Student: A tryptophan sits in a loop at this site on the nitrous oxide reduction protein from Bacillales. How does a minibinder approach it?

The target is: MKQLHVAFIAACAIFLGACSNDTYEPREIQAETDICAICNMSITHVDYAAQSVLKNGDTIVFDDMGCLMAYREEHGDENIGASYIRDFESNAWLNIQDASYVYDSEHWTPMNYGVLAFANEEAAQAFIDETSGELLAYTDLTTFNWGVHEH

The starting binder is: QFSPEEKNEFLEKLTEFVIEKMEGVDPSDEEQVKEFNKEILKRMKEVFGDDASEMRKAALKLWSMVRKKAPDNPKIQILQQRFQDYIDEELNN

Structure prediction before any mutation:
């Protein structure tokens, strides 16, 4: 009777250990402490920030979506596990490949790229209807000219 | 508490105020810009509250409306940037 219960508990413990490997969780970005990997300046607008979690578990942070995309263009993505951008509406972390985007050169962003991220196309389109801009998917951003916006 | 429609109507009226006041503002005069920003932020707080993220969202909508109504005004880009900086200073993002 008691020996059977002990064996059952041990089997459950084994399954718990197998579930945690390959997650690339985003971390909080610390204003005035974290340094953007592209511009080499402290991040001051954390609600626009982006990050890449590397396969080794280290994190690279960026001022905005434009800086993240410039980094990926320069260094490739072989060592990147996942990348995240703040949702403009809710401030939640979005995986960059699942987000919807609004581009307008007149939308304010910290590095003047004019790209804002949204949880879905419906939210992005609602924002466009109230303001302005072009609806983009992540794949549209990979062909974008990130080097043309000057400060 | 304000509905989405009431917030949009407020922004449309505030747009007219901003366009009128912009005419008298010298963007290189820090005191004039600060007073201009203070007047706008005070009005926006009455409708949108004092959360920095919500205020930046509302400010982006405001300045988009200003651009639509005054598309050739050379002051818009710099005054919008200064207003975003002012939100950061006042609401502690």
């Amino acid at each position: 009777m008691k020996q059977l219960h002990v064996a059952f508990i041990a089997a459950c413990a084994i399954f718990l250990g197998a579930c945690s490997n390959d997650t690339y969780e985003p971390r909080e970005i610390q204003a005035e402490t974290d340094i953007c990997a592209i511009c080499n300046m402290s991040i001051t607008h954390v609600d626009y920030a982006a990050q890449s979690v590397l396969k080794n578990g280290d994190t690279i942070v960026f001022d905005d979506m434009g800086c993240l995309m410039a980094y990926r263009e320069e260094h490739g993505d072989e060592n990147i596990g996942a990348s995240y951008i703040r949702d403009f509406e809710s401030n939640a972390w979005l995986n960059i490949q699942d987000a919807s985007y609004v581009y307008d050169s007149e939308h304010w962003t910290p590095m003047n790229y004019g790209v804002l991220a949204f949880a879905n196309e419906e939210a992005a389109q609602a924002f466009i209807d109230e303001t302005s801009g072009e609806l983009l998917a992540y794949t549209d951003l990979t062909t974008f000219n990130w080097g043309v916006h000057e400060h | 508490q304000f509905s989405p429609e009431e917030k949009n109507e407020f922004l449309e009226k505030l747009t007219e105020f901003v366009i009128e006041k912009m005419e008298g503002v010298d963007p290189s005069d820090e005191e004039q810009v600060k007073e201009f920003n203070k007047e706008i932020l005070k009005r926006m707080k009455e409708v949108f509250g004092d959360d920095a993220s919500e205020m930046r969202k509302a400010a982006l909508k405001l300045w988009s409306m200003v651009r639509k109504k005054a598309p050739d005004n050379p002051k818009i880009q710099i005054l919008q940037q200064r207003f975003q900086d002012y939100i950061d200073e006042e609401l502690n993002n």

Tutor: Binder helix 4 rests against that tryptophan, W108, while helix 3 meets the target's aromatic F88 and F127 and acidic D47, E106 and E130. All structures and outcomes here come from computation, not from experiment.

Student: What do K57R and R67Q do in the first round?

Tutor: Binder K57 touches target F88 and hydrogen-bonds to the E89 backbone, while R67 forms a salt bridge with target E106. The calculation disfavors the pair. It finds no reliable placement, so neither mutation can be singled out.

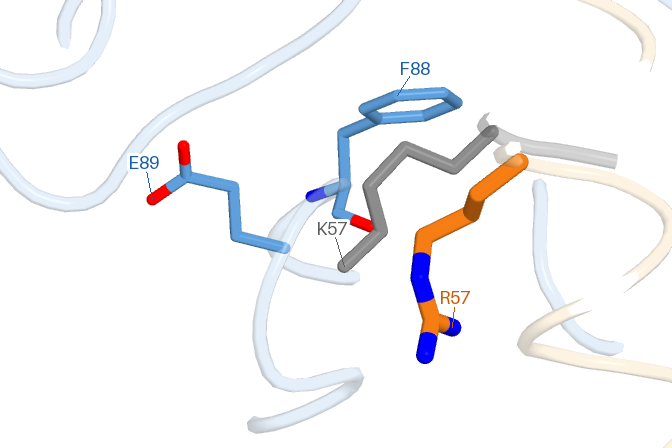
K57R beside target F88 and E89, with the old side chain gray, the new one orange and target residues blue. The close-ups each come from a single predicted structure, whose polar contacts are dashed; a bond that most other predictions lack is treated as absent in the text.

Student: And K57L with L60I?

Tutor: Besides that lysine, this changes L60, which lies against target F88, H107 and F127. The modelled interface deteriorates sharply, leaving no dependable arrangement. Losing a positive charge near target E89 may hurt, as may isoleucine's branching near the backbone.

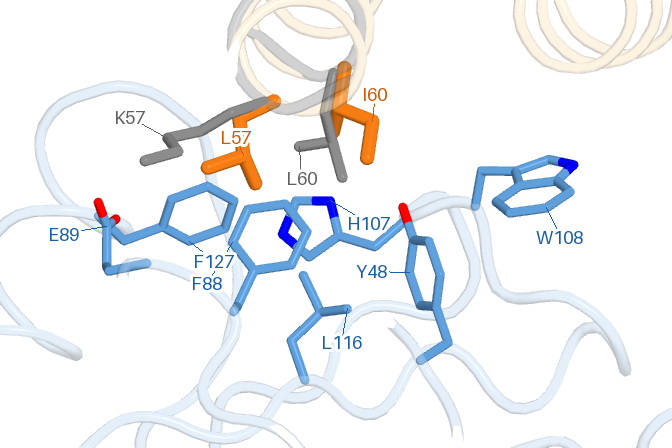
L60I and K57L, overlaid on the earlier pose, near target F88, E89, H107 and F127.

Student: What about E54V, R56Y and S64T?

Tutor: Binder E54 grazes target E89, R56 pairs with target D47, and S64 touches target T131. This variant is much less likely to bind, by the model, and its position is uncertain. Tyrosine cannot replace the salt bridge, which is one plausible cause.

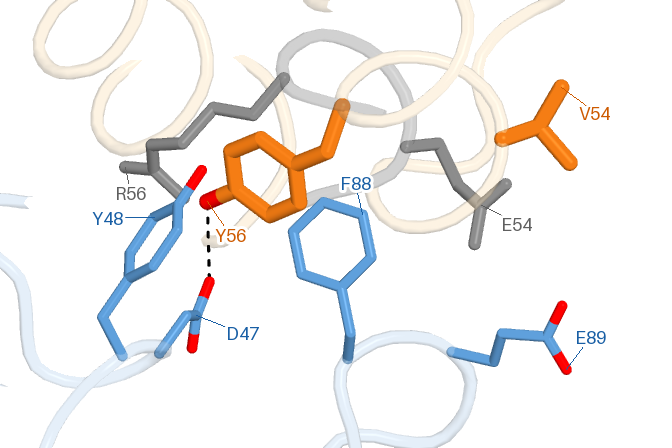
R56Y and E54V with target D47, Y48, F88 and E89.

Student: Suppose the mutations are K57F and Q80H?

Tutor: K57 lies along target F88 and E89, while Q80 only brushes target E106 and W108. The combination is disfavored by the calculation and has no settled placement. An aromatic ring may be a poor substitute for lysine beside an acid.

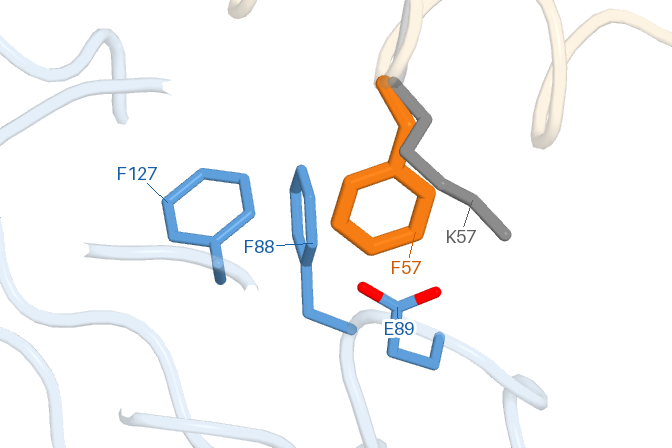
K57F, superimposed on the earlier pose, with target F88, E89 and F127.

Student: How do L60V and I78V fare?

Tutor: L60 meets target F88, H107 and F127, whereas I78 has no lasting target contact. The modelled interface improves, and this becomes the baseline. V60 keeps only F88, and binder S53 gains a hydrogen bond to target N91. A smaller side chain may let helix 3 settle better, though I78V could contribute.

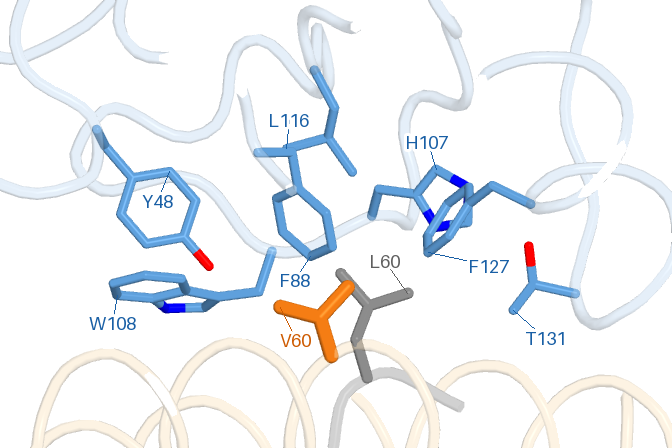
L60V among target F88, H107, W108 and F127.

Student: From there, what about V60F, M65R and R67D?

Tutor: V60 rests on target F88, M65 skims target E130, and R67 pairs with target E106. The calculation strongly disfavors the set and cannot place it reliably. Phenylalanine may crowd the aromatic patch, and aspartate may repel E106.

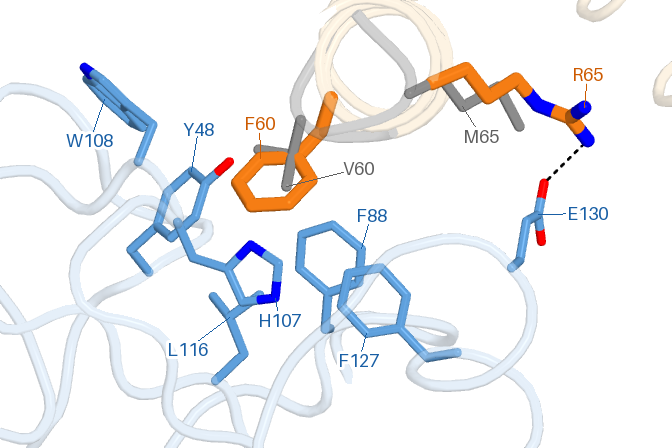
V60F and M65R near target F88, W108, F127 and E130.

Student: And N8R with R67K?

Tutor: N8, in helix 1, has no regular target partner, while R67 holds target E106. By the model, binding becomes far less likely, with no clear docking. Lysine keeps the charge, so arginine's reach and hydrogen bonding may matter, unless N8R is responsible.

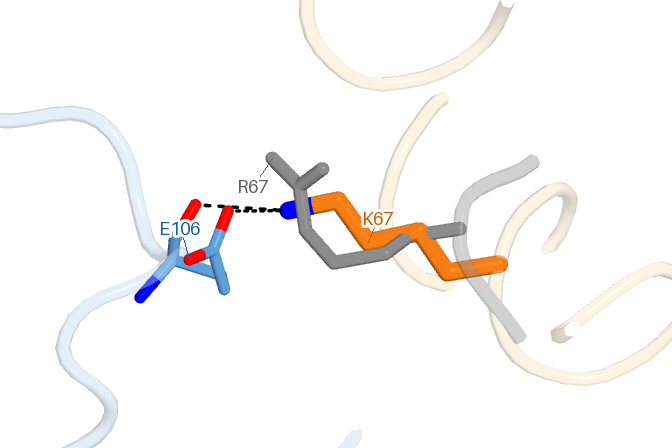
R67K beside target E106.

Student: What happens with R67L and Q81Y?

Tutor: R67 has that salt bridge, and Q81 touches and hydrogen-bonds to target W108. The modelled interface deteriorates greatly, and the geometry is unresolved. Leucine cannot pair with an acid, and tyrosine may be too bulky beside the tryptophan.

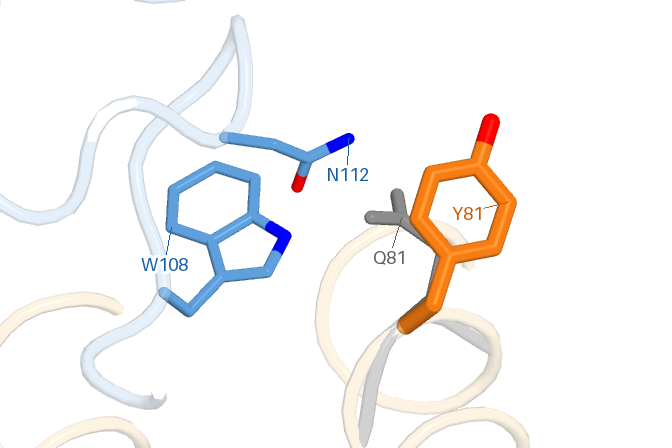
Q81Y, laid onto the earlier pose, with target W108 and N112.

Student: What does a round of K57R, N73D and N92L show?

Tutor: K57 now hydrogen-bonds to the backbone of target F88 and E89. In the binder's loops, N73 has no stable contact and N92 grazes target T44. The calculation disfavors the change. R57 still touches F88 but lacks those bonds, and binder S53 and K68 lose theirs to target N91 and T131. Arginine's broad tip probably suits this loop less well.

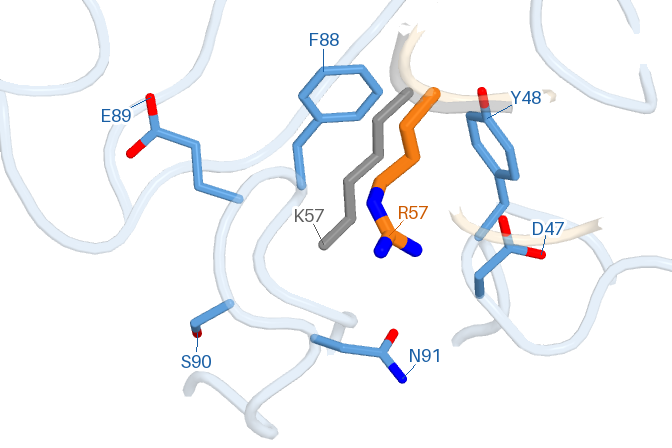
K57R with target F88, E89, S90 and N91.

Student: How about V60K, K61L and D88L?

Tutor: Binder V60 touches target F88, K61 bridges to target E130, and binder D88 hydrogen-bonds to target H45. The result is much less likely to bind, by the model, with no trustworthy complex. It may bury a charge among aromatic rings while giving up polar partners.

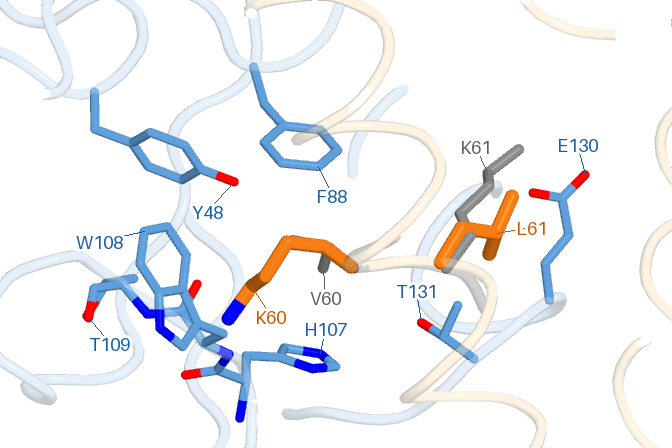
V60K and K61L, overlaid on the earlier pose, near target F88, W108 and E130.

Student: And K57Q with R67Q?

Tutor: These residues hold the target's F88 and E106 loops respectively. The pair is heavily disfavored by the calculation, and no convincing placement emerges. Glutamine is polar but neutral, so this acidic surface may need the positive charges.

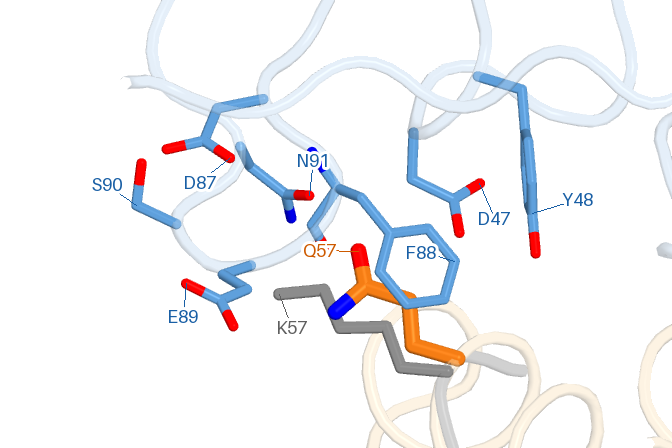
K57Q, superimposed on the earlier pose, with target D47, F88, E89 and N91.

Student: What follows from V60E and Q84A?

Tutor: V60 leans on target F88, and Q84 on target W108. The modelled interface deteriorates severely, leaving the contacts uncertain. Glutamate probably suits the aromatic patch poorly, and alanine offers the tryptophan less surface.

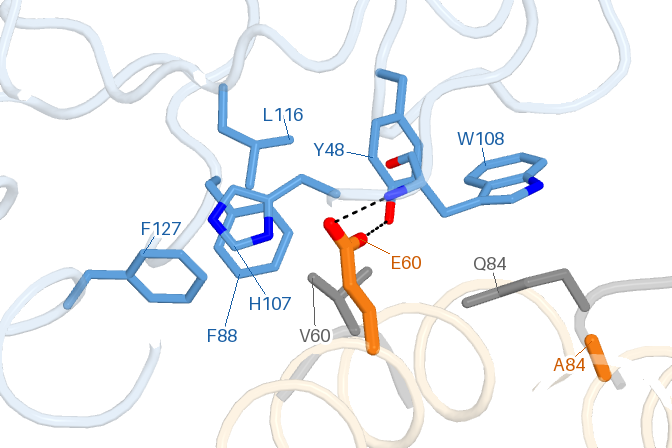
V60E and Q84A with target Y48, F88, W108 and F127.

Student: What of N8L, S64T and Q81R?

Tutor: N8 lacks a consistent partner, S64 touches target T131, and Q81 bonds to target W108. The model makes binding far less likely and gives no firm arrangement. The larger side chains at 64 and 81 may not fit.

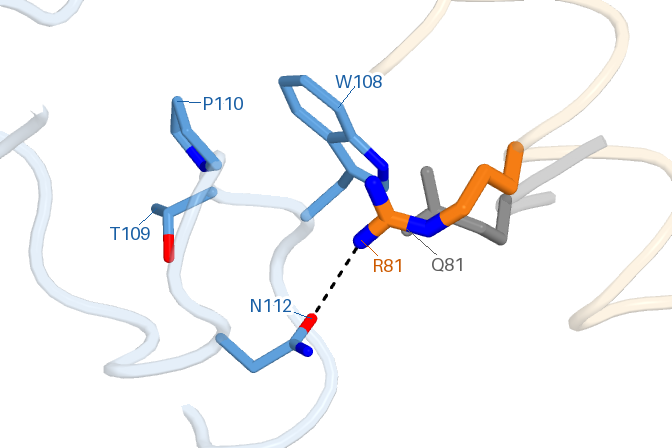
Q81R near target W108, T109, P110 and N112.

Student: And E12K with S64A?

Tutor: E12, in helix 1, makes no lasting target contact, while S64 sits against target T131. The calculation strongly favors this pair, which joins the baseline. A64 still meets T131, and K12 has no steady partner here. Binder S53 gains a hydrogen bond to target D47, R56 reaches target W108, and R67 trades its salt bridge for a hydrogen bond to target H107. Alanine is compact and suits helices, and lysine may complement the target's acidity, so either could be responsible.

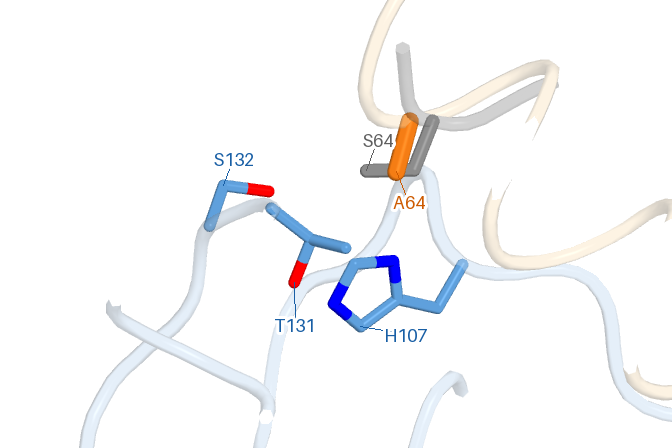
S64A beside target H107, T131 and S132.

Student: How do Q84K and D88G compare with that?

Tutor: Q84 lies on target W108, and D88 bonds to target H45. The modelled interface deteriorates. K84 keeps W108, but G88 loses H45. Binder K57 gains bonds to the target backbone, while S53 and Q80 lose theirs to target N91 and E106. The missing histidine contact or glycine's flexibility may explain the decline.

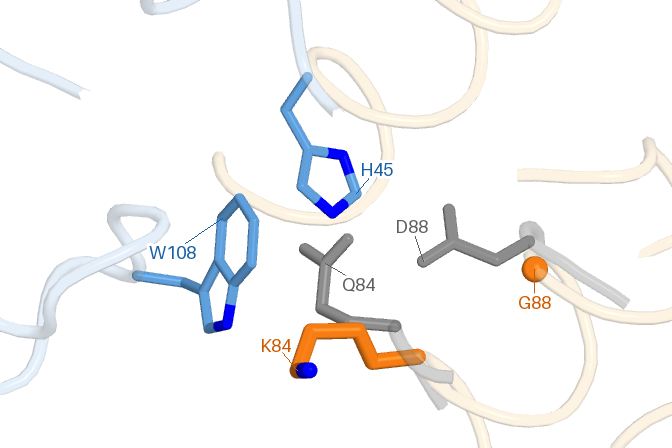
Q84K and D88G with target H45 and W108.

Student: What about R67P, Q77E and Q84T?

Tutor: R67 hydrogen-bonds to target H107 and the E106 backbone, Q77 brushes E106, and Q84 touches target W108. This variant is less likely to bind, by the model. T84 retains W108, but P67 and E77 have no stable contact. Binder K12 gains a salt bridge to target E130, while R56 loses its own to target D47. Proline probably disturbs helix 3 as well as removing arginine's bonds.

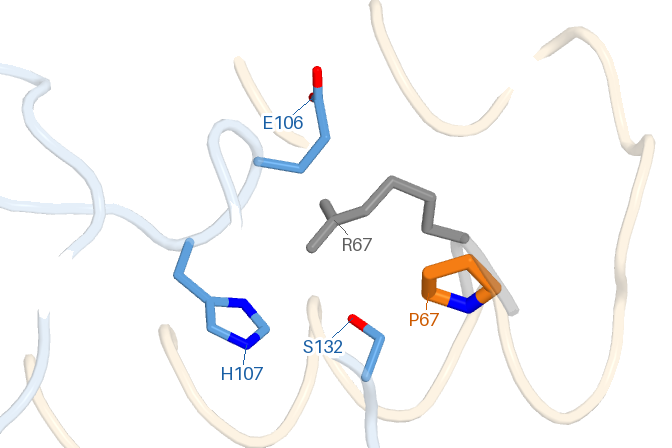
R67P near target E106, H107 and S132.

Student: And a round with E16D, D50A and Q81N?

Tutor: Of these, only Q81 consistently contacts the target, through a hydrogen bond to W108. The set is favored by the calculation and becomes the baseline. N81 merely grazes W108, while binder Q77 settles against target E106, and R67 regains its salt bridge there, releasing target H107. The shorter amide may let its neighbors adjust, though the other mutations could matter.

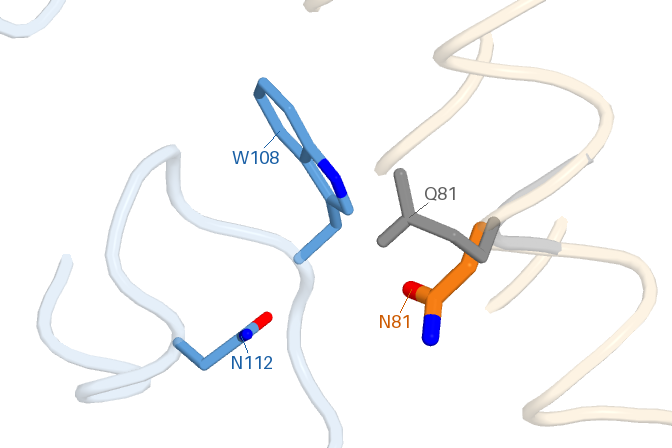
Q81N beside target W108 and N112.

Student: What do A59G and I76T do?

Tutor: Neither original residue has a regular target partner. The modelled interface is essentially unchanged, so the baseline stays. The replacements also make no lasting contact, and a hydrogen bond from binder R67 to target H107 returns without evident benefit.

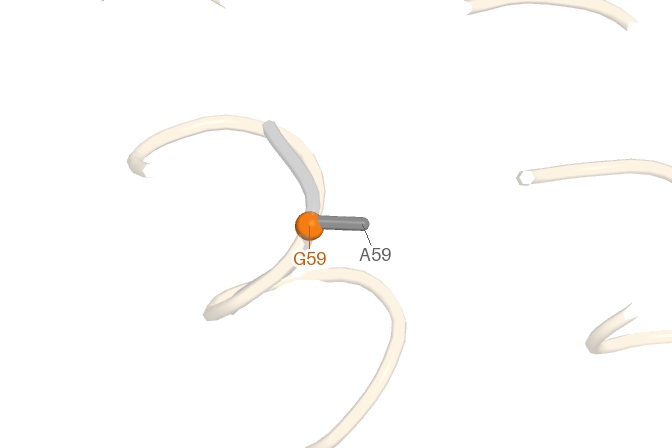
A59G, with no target residue close enough to be drawn.

Student: Which design comes out best overall?

Tutor: The one carrying E12K, E16D, D50A, L60V, S64A, I78V and Q81N. By the model, it is far more likely to bind than the start, and its interface is confidently predicted.

Its sequence is: QFSPEEKNEFLKKLTDFVIEKMEGVDPSDEEQVKEFNKEILKRMKEVFGADASEMRKAAVKLWAMVRKKAPDNPKIQVLQNRFQDYIDEELNN

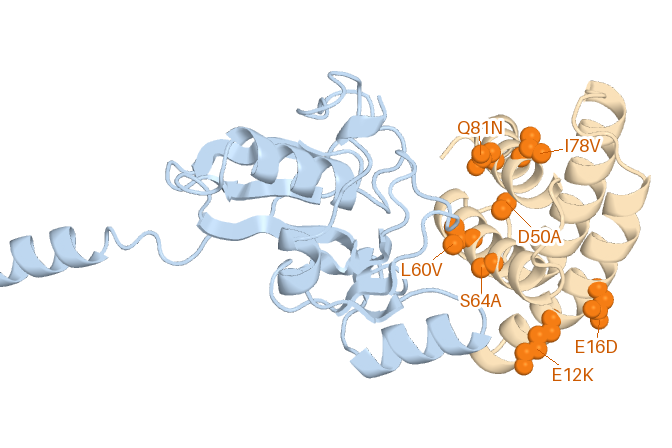
The whole final complex, with the target pale blue, the binder pale orange and side chains that differ from the start as orange spheres.

Student: So what does this target want from a binder?

Tutor: The predictions favor compact nonpolar residues in the middle of helix 3, with V60 against target F88 and W108, and A64 against target T131. Around them they favor positive side chains: R56 pairing with target D47, R67 with target E106, K57 bonding to the target's F88 backbone and N91, and K61 lying on target F127. In the final model, K12 also reaches target E130.

Polar residues complete the interface. Binder S53 bonds to target D47 and N91, Q80 and Q84 rest on target W108 with a short N81 nearby, and binder D88 holds target H45.

Because the mutations come in groups, each preference is an inference. Still, the predictions argue against bulk or charge at binder position 60, larger residues at 64 and 81, and replacing R56, K57, R67 or D88.